# Reading the interface between a minibinder and RsfS

The target is the ribosomal silencing factor RsfS from Verrucomicrobiota. Its binding site spans strands, helices and loops, mixing aromatic and aliphatic side chains with serines and a few charged groups.

Target sequence: MRERFGVIEMCAHAASEKKAENLVLLDLRGISSWTDFFLIGSALSEPQLKAIASSIREQLRDRLQLQPLSVSGSPASQWIVIDYGGVVAHLFLKEKREFYAIENLWRDAPRLRGPWLDR

Starting sequence of the 94-residue binder: SSLAEQLEFFERIIEMLREGPPSEEVYRLIRELKRTVRRDPERGLRILRRIYRELVREHGVEVDGLERVEIPPDLLNAMAFRLMTYAEALRRQQ

All structures and effects on binding here are computed estimates, untested by experiment. The binder meets the target mainly through helices 1 and 4. Each trial makes substitutions in the template, meaning the best binder so far.

## 1. L75R, F81L and Y86K

Is the variant with L75R, F81L and Y86K better, worse or level? It is predicted to be far worse. In the template, these helix 4 residues cover largely hydrophobic ground: Leu75 meets target Trp79, Phe81 meets target Trp34, Val81, Asp83 and Val88, and Tyr86 meets target Tyr100 and Leu105. The variant cannot be placed reliably. Two new charges and a smaller side chain plausibly spoil this packing, though their effects cannot be separated.

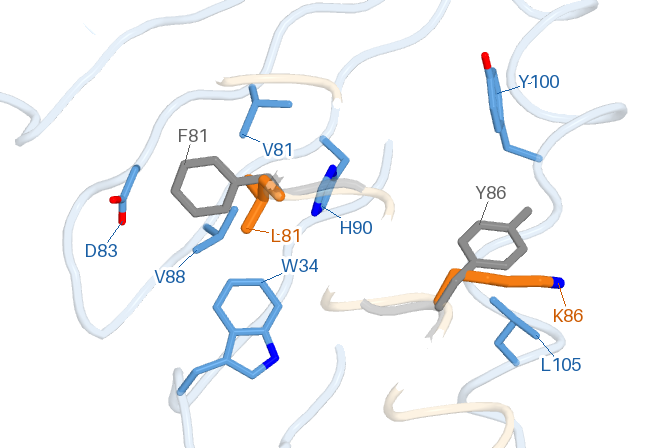
Y86K and F81L overlaid on the template's pose near target Trp34, Val81 and Tyr100, with old side chains gray, new ones orange and target residues blue. The close-ups each come from a single predicted structure, whose polar contacts are dashed; the text counts only contacts that most of the models share.

## 2. L3Y

Does L3Y reduce affinity for the target? Yes, predicted affinity falls. Leu3, in helix 1, rests against target Ala76 and Ser77. Tyrosine keeps Ser77 and hydrogen-bonds to its backbone but loses Ala76, while binder Ile14 loses target Tyr100. The new bond apparently does not repay the lost packing.

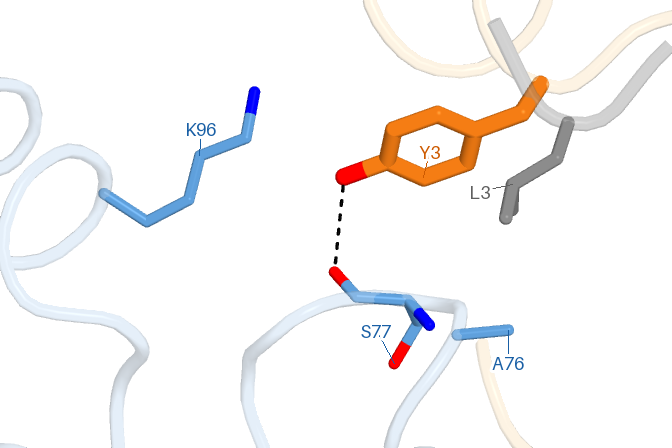
L3Y beside target Ala76, Ser77 and Lys96.

## 3. A78K, F81I and E88L

What happens to binding with A78K, F81I and E88L? Modeled binding deteriorates sharply, leaving no dependable pose. In the template's helix 4, little Ala78 fits against target Ser72 and Trp79, and Glu88 hydrogen-bonds to the target loop of Ser32, Ser33 and Trp34. Lysine may crowd the first spot, leucine's side chain cannot form those bonds, and isoleucine lacks Phe81's broad ring. Any of these could contribute.

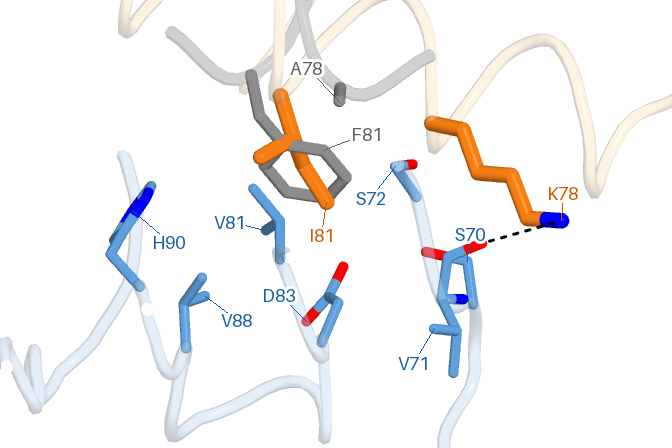
F81I and A78K near target Ser72, Val81, Asp83 and Val88.

## 4. E11Y

Should E11Y enhance or reduce affinity? It is expected to reduce it greatly. Glu11, in helix 1, forms a salt bridge with target Lys96 and leans on target Phe99. With tyrosine, the binder's placement becomes uncertain. This lone substitution suggests that the position needs a negative charge, tolerates a bulky ring poorly, or both.

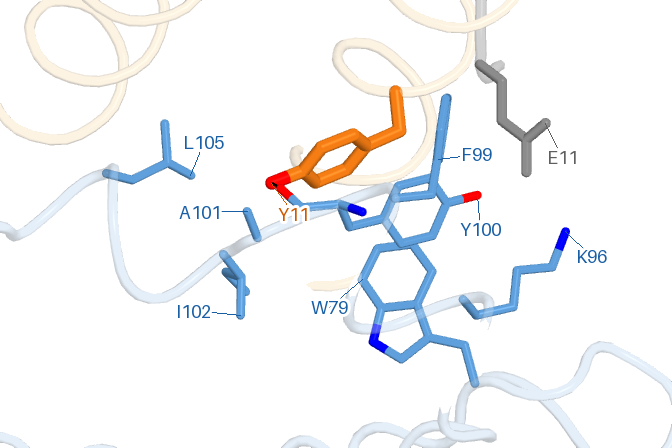
E11Y with target Lys96, Phe99 and Tyr100.

## 5. E11I, M84W and E88N

What do E11I, M84W and E88N do to the interaction? They are predicted to loosen it severely, and no convincing complex emerges. Isoleucine cannot keep the salt bridge to target Lys96. Tryptophan adds bulk where Met84 meets target Trp34, and asparagine takes reach and charge from Glu88 beside the target's serine loop. The loss cannot be assigned to one change.

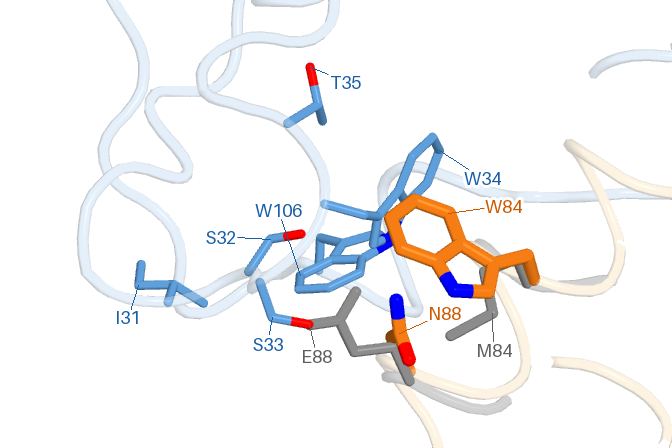
E88N and M84W overlaid on the template's pose near target Ser32, Ser33, Trp34 and Trp106.

## 6. E11D, R82N and R92P

Does the variant with E11D, R82N and R92P win, lose or tie? The prediction is a tie. Asp11 preserves the contacts with target Lys96 and Phe99 and adds a hydrogen bond to target Tyr100, consistent with an acid suiting this spot. In helix 4, Asn82 keeps target Tyr100 but loses Trp79, while Pro92 gives up target Ile31, Trp106 and a salt bridge to Asp108. Gains may offset losses, and the template stays.

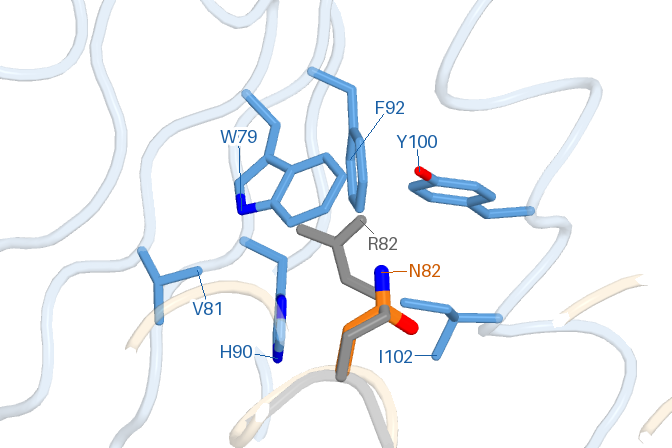
R82N among target Trp79, Tyr100 and Ile102.

## 7. E11H, L90R and R92P

Do E11H, L90R and R92P lower affinity? Yes, computed affinity drops steeply, with no trustworthy binding arrangement. Histidine removes the acid facing target Lys96, and arginine adds charge where Leu90 only grazes target Leu105. Since R92P also appears in the preceding tie, suspicion leans toward the other two, though neither is isolated.

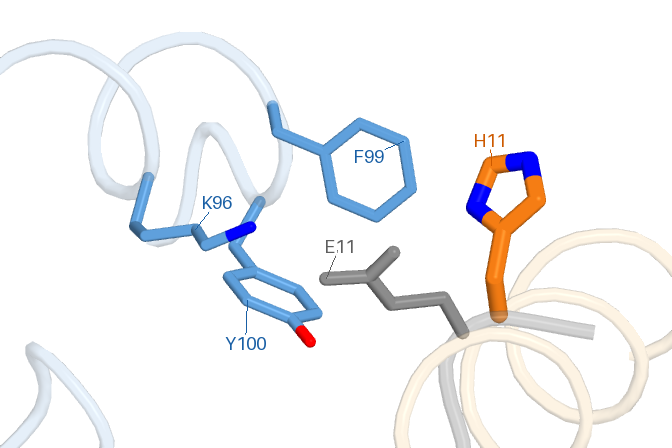
E11H near target Lys96, Phe99 and Tyr100.

## 8. R18Q

How does binding respond to R18Q? It is predicted to stay about level. Arg18, in helix 1, hydrogen-bonds to the backbone of target Phe99 and Tyr100. The shorter, neutral glutamine keeps only the Phe99 bond, while binder Glu88 gains packing against target Trp34. The second bond seems dispensable, but the template is unchanged.

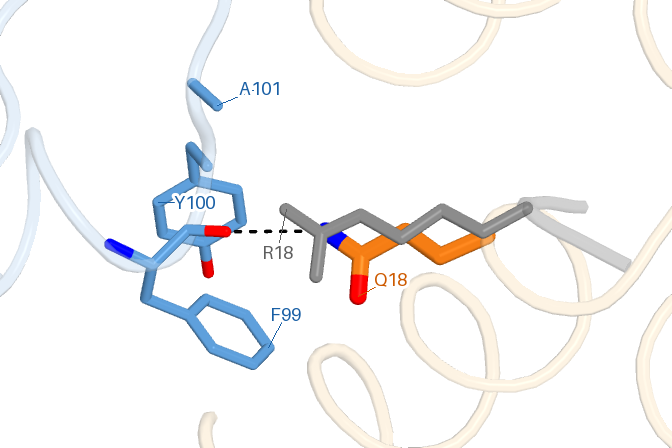
R18Q beside target Phe99, Tyr100 and Ala101.

## 9. E25R, R68G and A89G

Are E25R, R68G and A89G together affinity-enhancing or affinity-reducing? They are expected to be enhancing, and all three enter the template. Binder positions 25, in helix 2, and 68, in a loop, have no lasting target contact before or after. Ala89, in helix 4, presses on target Leu105 and Trp106, which glycine merely brushes. Binder Glu88 gains target Trp34 packing, and binder Ile14 loses target Phe99. These contacts do not explain the improvement.

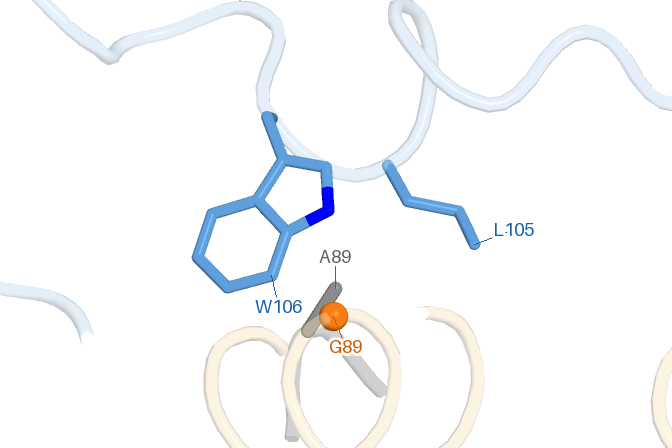
A89G next to target Leu105 and Trp106.

## 10. E88T

What does E88T do to the interaction? Nothing notable: the modeled interaction holds, and the template keeps Glu88. Like glutamate, threonine hydrogen-bonds to target Trp34 and lies against Trp34 and Trp106, although it loses the backbone of target Ser33. Several contacts shift elsewhere too. A small polar side chain appears sufficient here.

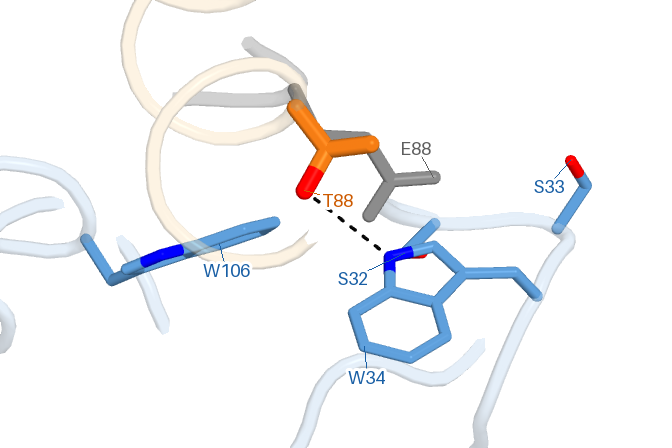
E88T with target Ser32, Ser33, Trp34 and Trp106.

## 11. K34V

Is the K34V variant better, worse or tied? It is predicted to be worse. Neither lysine nor valine at this helix 2 position touches the target steadily, but binder Arg38 loses its hydrogen bond to the backbone of target Leu69. Valine branches close to the backbone and suits helices poorly, so the effect may be indirect.

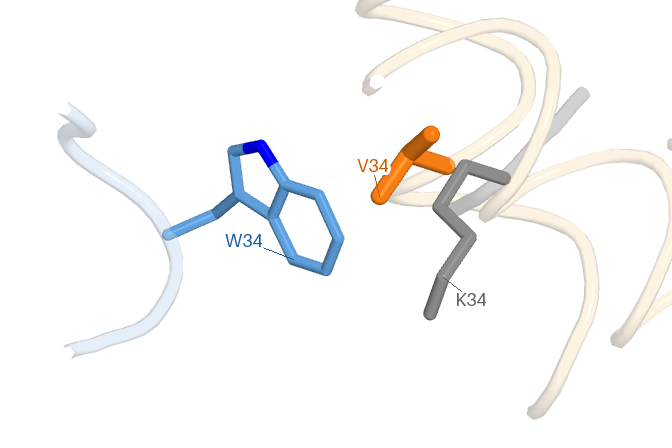
Binder substitution K34V shown with target Trp34.

## 12. R18Q

Does R18Q reduce the current template's affinity? No, it raises predicted affinity and is carried forward. Glutamine again keeps the backbone bond to target Phe99 and drops the one to Tyr100. This time, binder Ile14 and Glu15 gain packing on target Phe99, and binder Leu90 on target Leu105. That closer fit may explain the difference from trial 8: a substitution's value can depend on the rest of the binder.

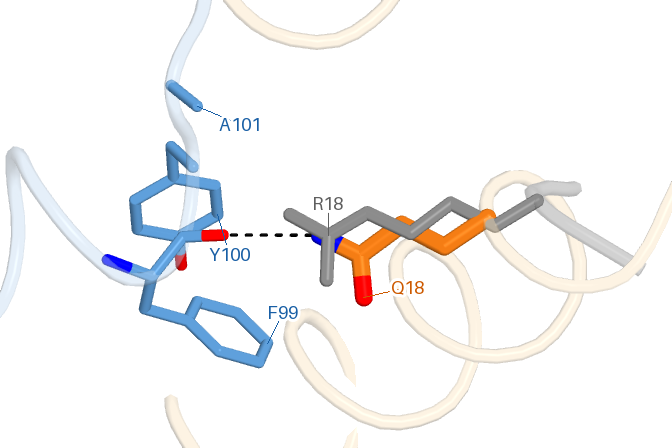
R18Q alongside target Phe99, Tyr100 and Ala101.

## 13. E15N, F81L and R82P

What becomes of binding with E15N, F81L and R82P? It is predicted to deteriorate greatly. Asn15 scarcely reaches target Phe99, where Glu15 rests. Leu81 touches target Trp34 and Val88 but loses the ring's contacts with Val81 and Asp83. Pro82 meets target Trp79 and His90, but lacks arginine's bond to the Trp79 backbone and may distort helix 4. All three could share the blame.

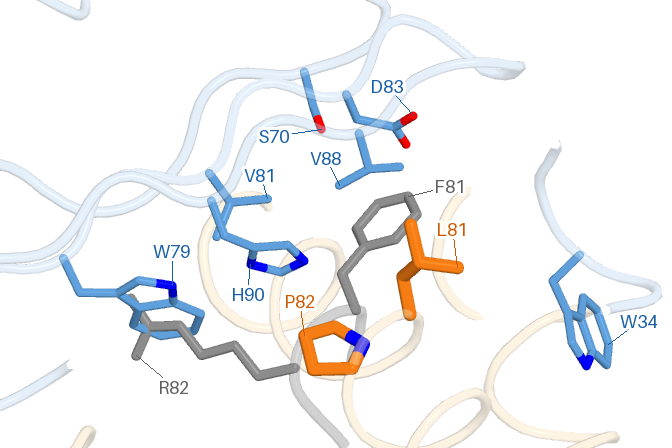
F81L and R82P among target Trp34, Trp79, Val81, Val88 and His90.

## 14. E88D

Should E88D strengthen or weaken affinity? It is expected to do neither, so Glu88 stays. The shorter aspartate retains hydrogen bonds to target Ser32 and Trp34 and contact with Trp106, while losing the bond to Ser33. As with threonine, holding part of this loop seems enough.

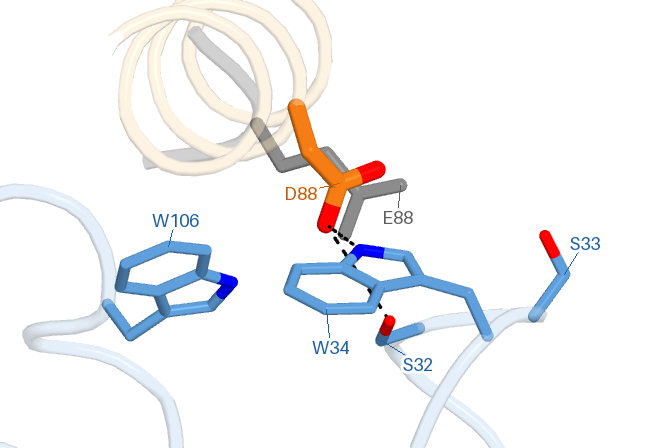
E88D beside target Ser32, Ser33, Trp34 and Trp106.

## 15. K34M

How does K34M affect the interaction? It loosens it in the model. In this template, binder Lys34 lies against target Trp34. Methionine does the same, and binder Phe81 even gains target Val88, so the contacts leave the decline unexplained.

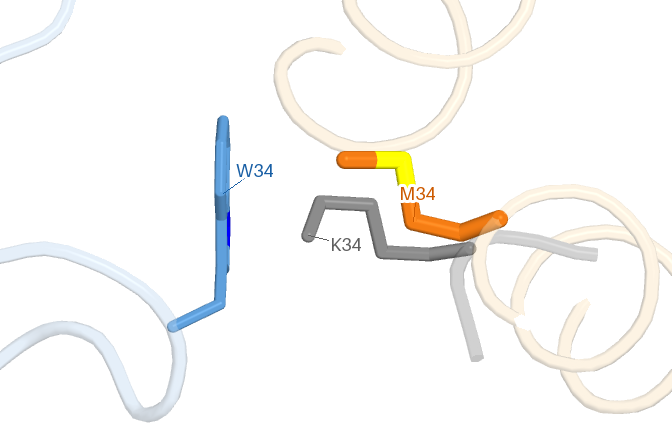
Binder substitution K34M near target Trp34.

## 16. M84P

Does the M84P variant come out ahead, behind or even? It is predicted to fall far behind. Met84 rests on target Trp34, whereas the proline variant finds no credible docking position. Proline removes the long side chain and a backbone hydrogen-bond donor, probably disrupting the helix that supplies most of the interface.

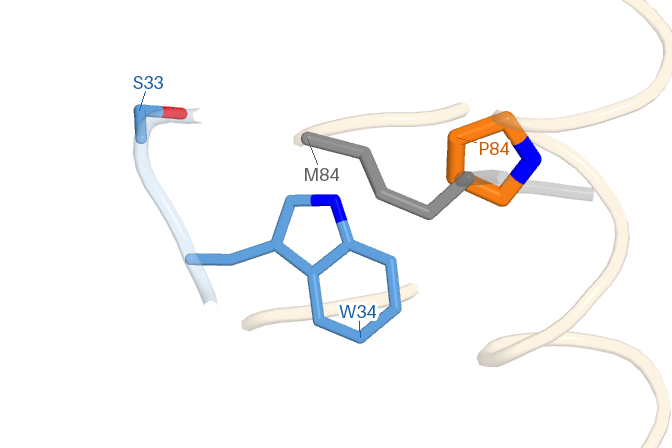
M84P overlaid on the template's pose near target Ser33 and Trp34.

## 17. R82L

Does R82L reduce affinity? No, predicted affinity rises greatly, and Leu82 joins the template. Arg82 touches target Trp79 and hydrogen-bonds to its backbone. Leucine gives up that bond but nestles among target Trp79, Tyr100 and Ile102. Binder Phe10 and Ala78 also gain packing on target Trp79, and binder Asp74 bonds to the backbone of target Gly73. Leucine likely fills this hydrophobic patch without the cost of burying a charge.

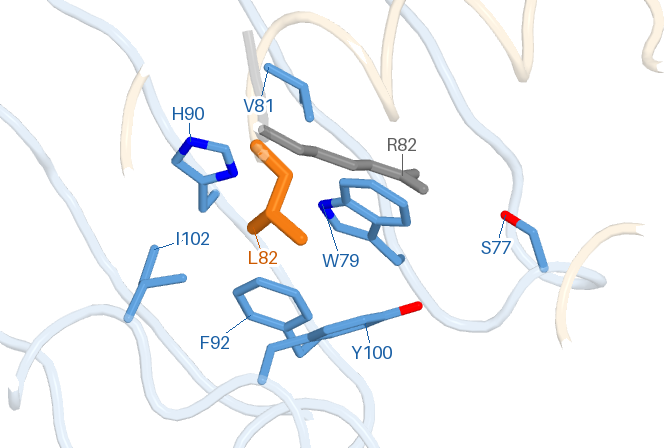
R82L among target Trp79, Phe92, Tyr100 and Ile102.

## 18. K34M

What happens when this template carries K34M? Predicted binding stays about level, and Lys34 is retained. Lysine now only skims target Trp34, whereas methionine settles against it, as does binder Glu88. As in trial 15, added contact brings no advantage.

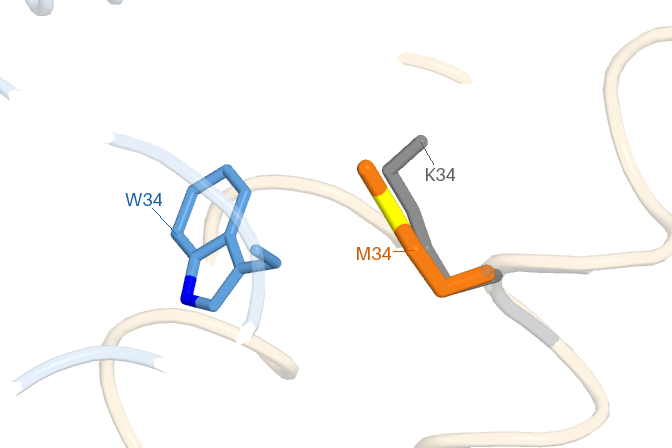
Binder substitution K34M beside target Trp34.

## What this target wants from a binder

The best design comes from trial 17. It carries R18Q, E25R, R68G, R82L and A89G, and is predicted to bind far better than the start.

Final sequence: SSLAEQLEFFERIIEMLQEGPPSERVYRLIRELKRTVRRDPERGLRILRRIYRELVREHGVEVDGLEGVEIPPDLLNAMAFLLMTYAEGLRRQQ

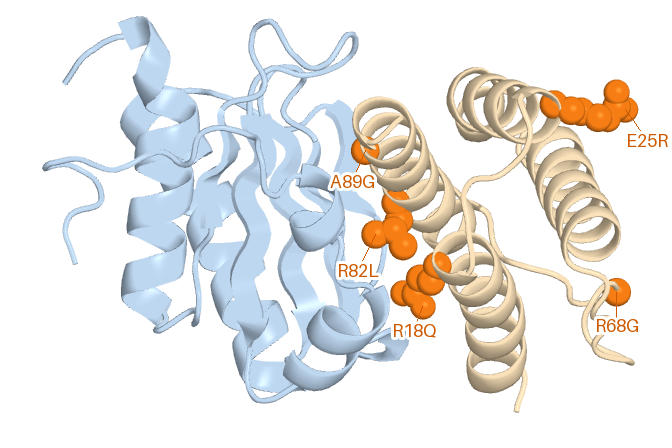
The final complex, with the target pale blue, the binder pale orange and side chains that differ from the start as orange spheres.

The predictions favor a hydrophobic face on binder helix 4. The clearest evidence is Leu82, against target Trp79, Tyr100 and Ile102. Around it, the best binder keeps a small Ala78, aromatic Phe81 and Tyr86, and Met84, although the first three are changed only in combinations. Binder position 88 accepts glutamate, aspartate or threonine, each hydrogen-bonding to target Trp34.

On helix 1, they favor an acid at position 11 facing target Lys96, leucine over tyrosine at position 3 and, once trial 9's substitutions are present, glutamine at position 18 bonding to the backbone of target Phe99.

They argue against proline at binder position 84, against replacing the acid at position 11, and against valine or methionine in place of Lys34. New charges at binder positions 75, 78 and 86 also look risky, though that evidence comes only from grouped substitutions.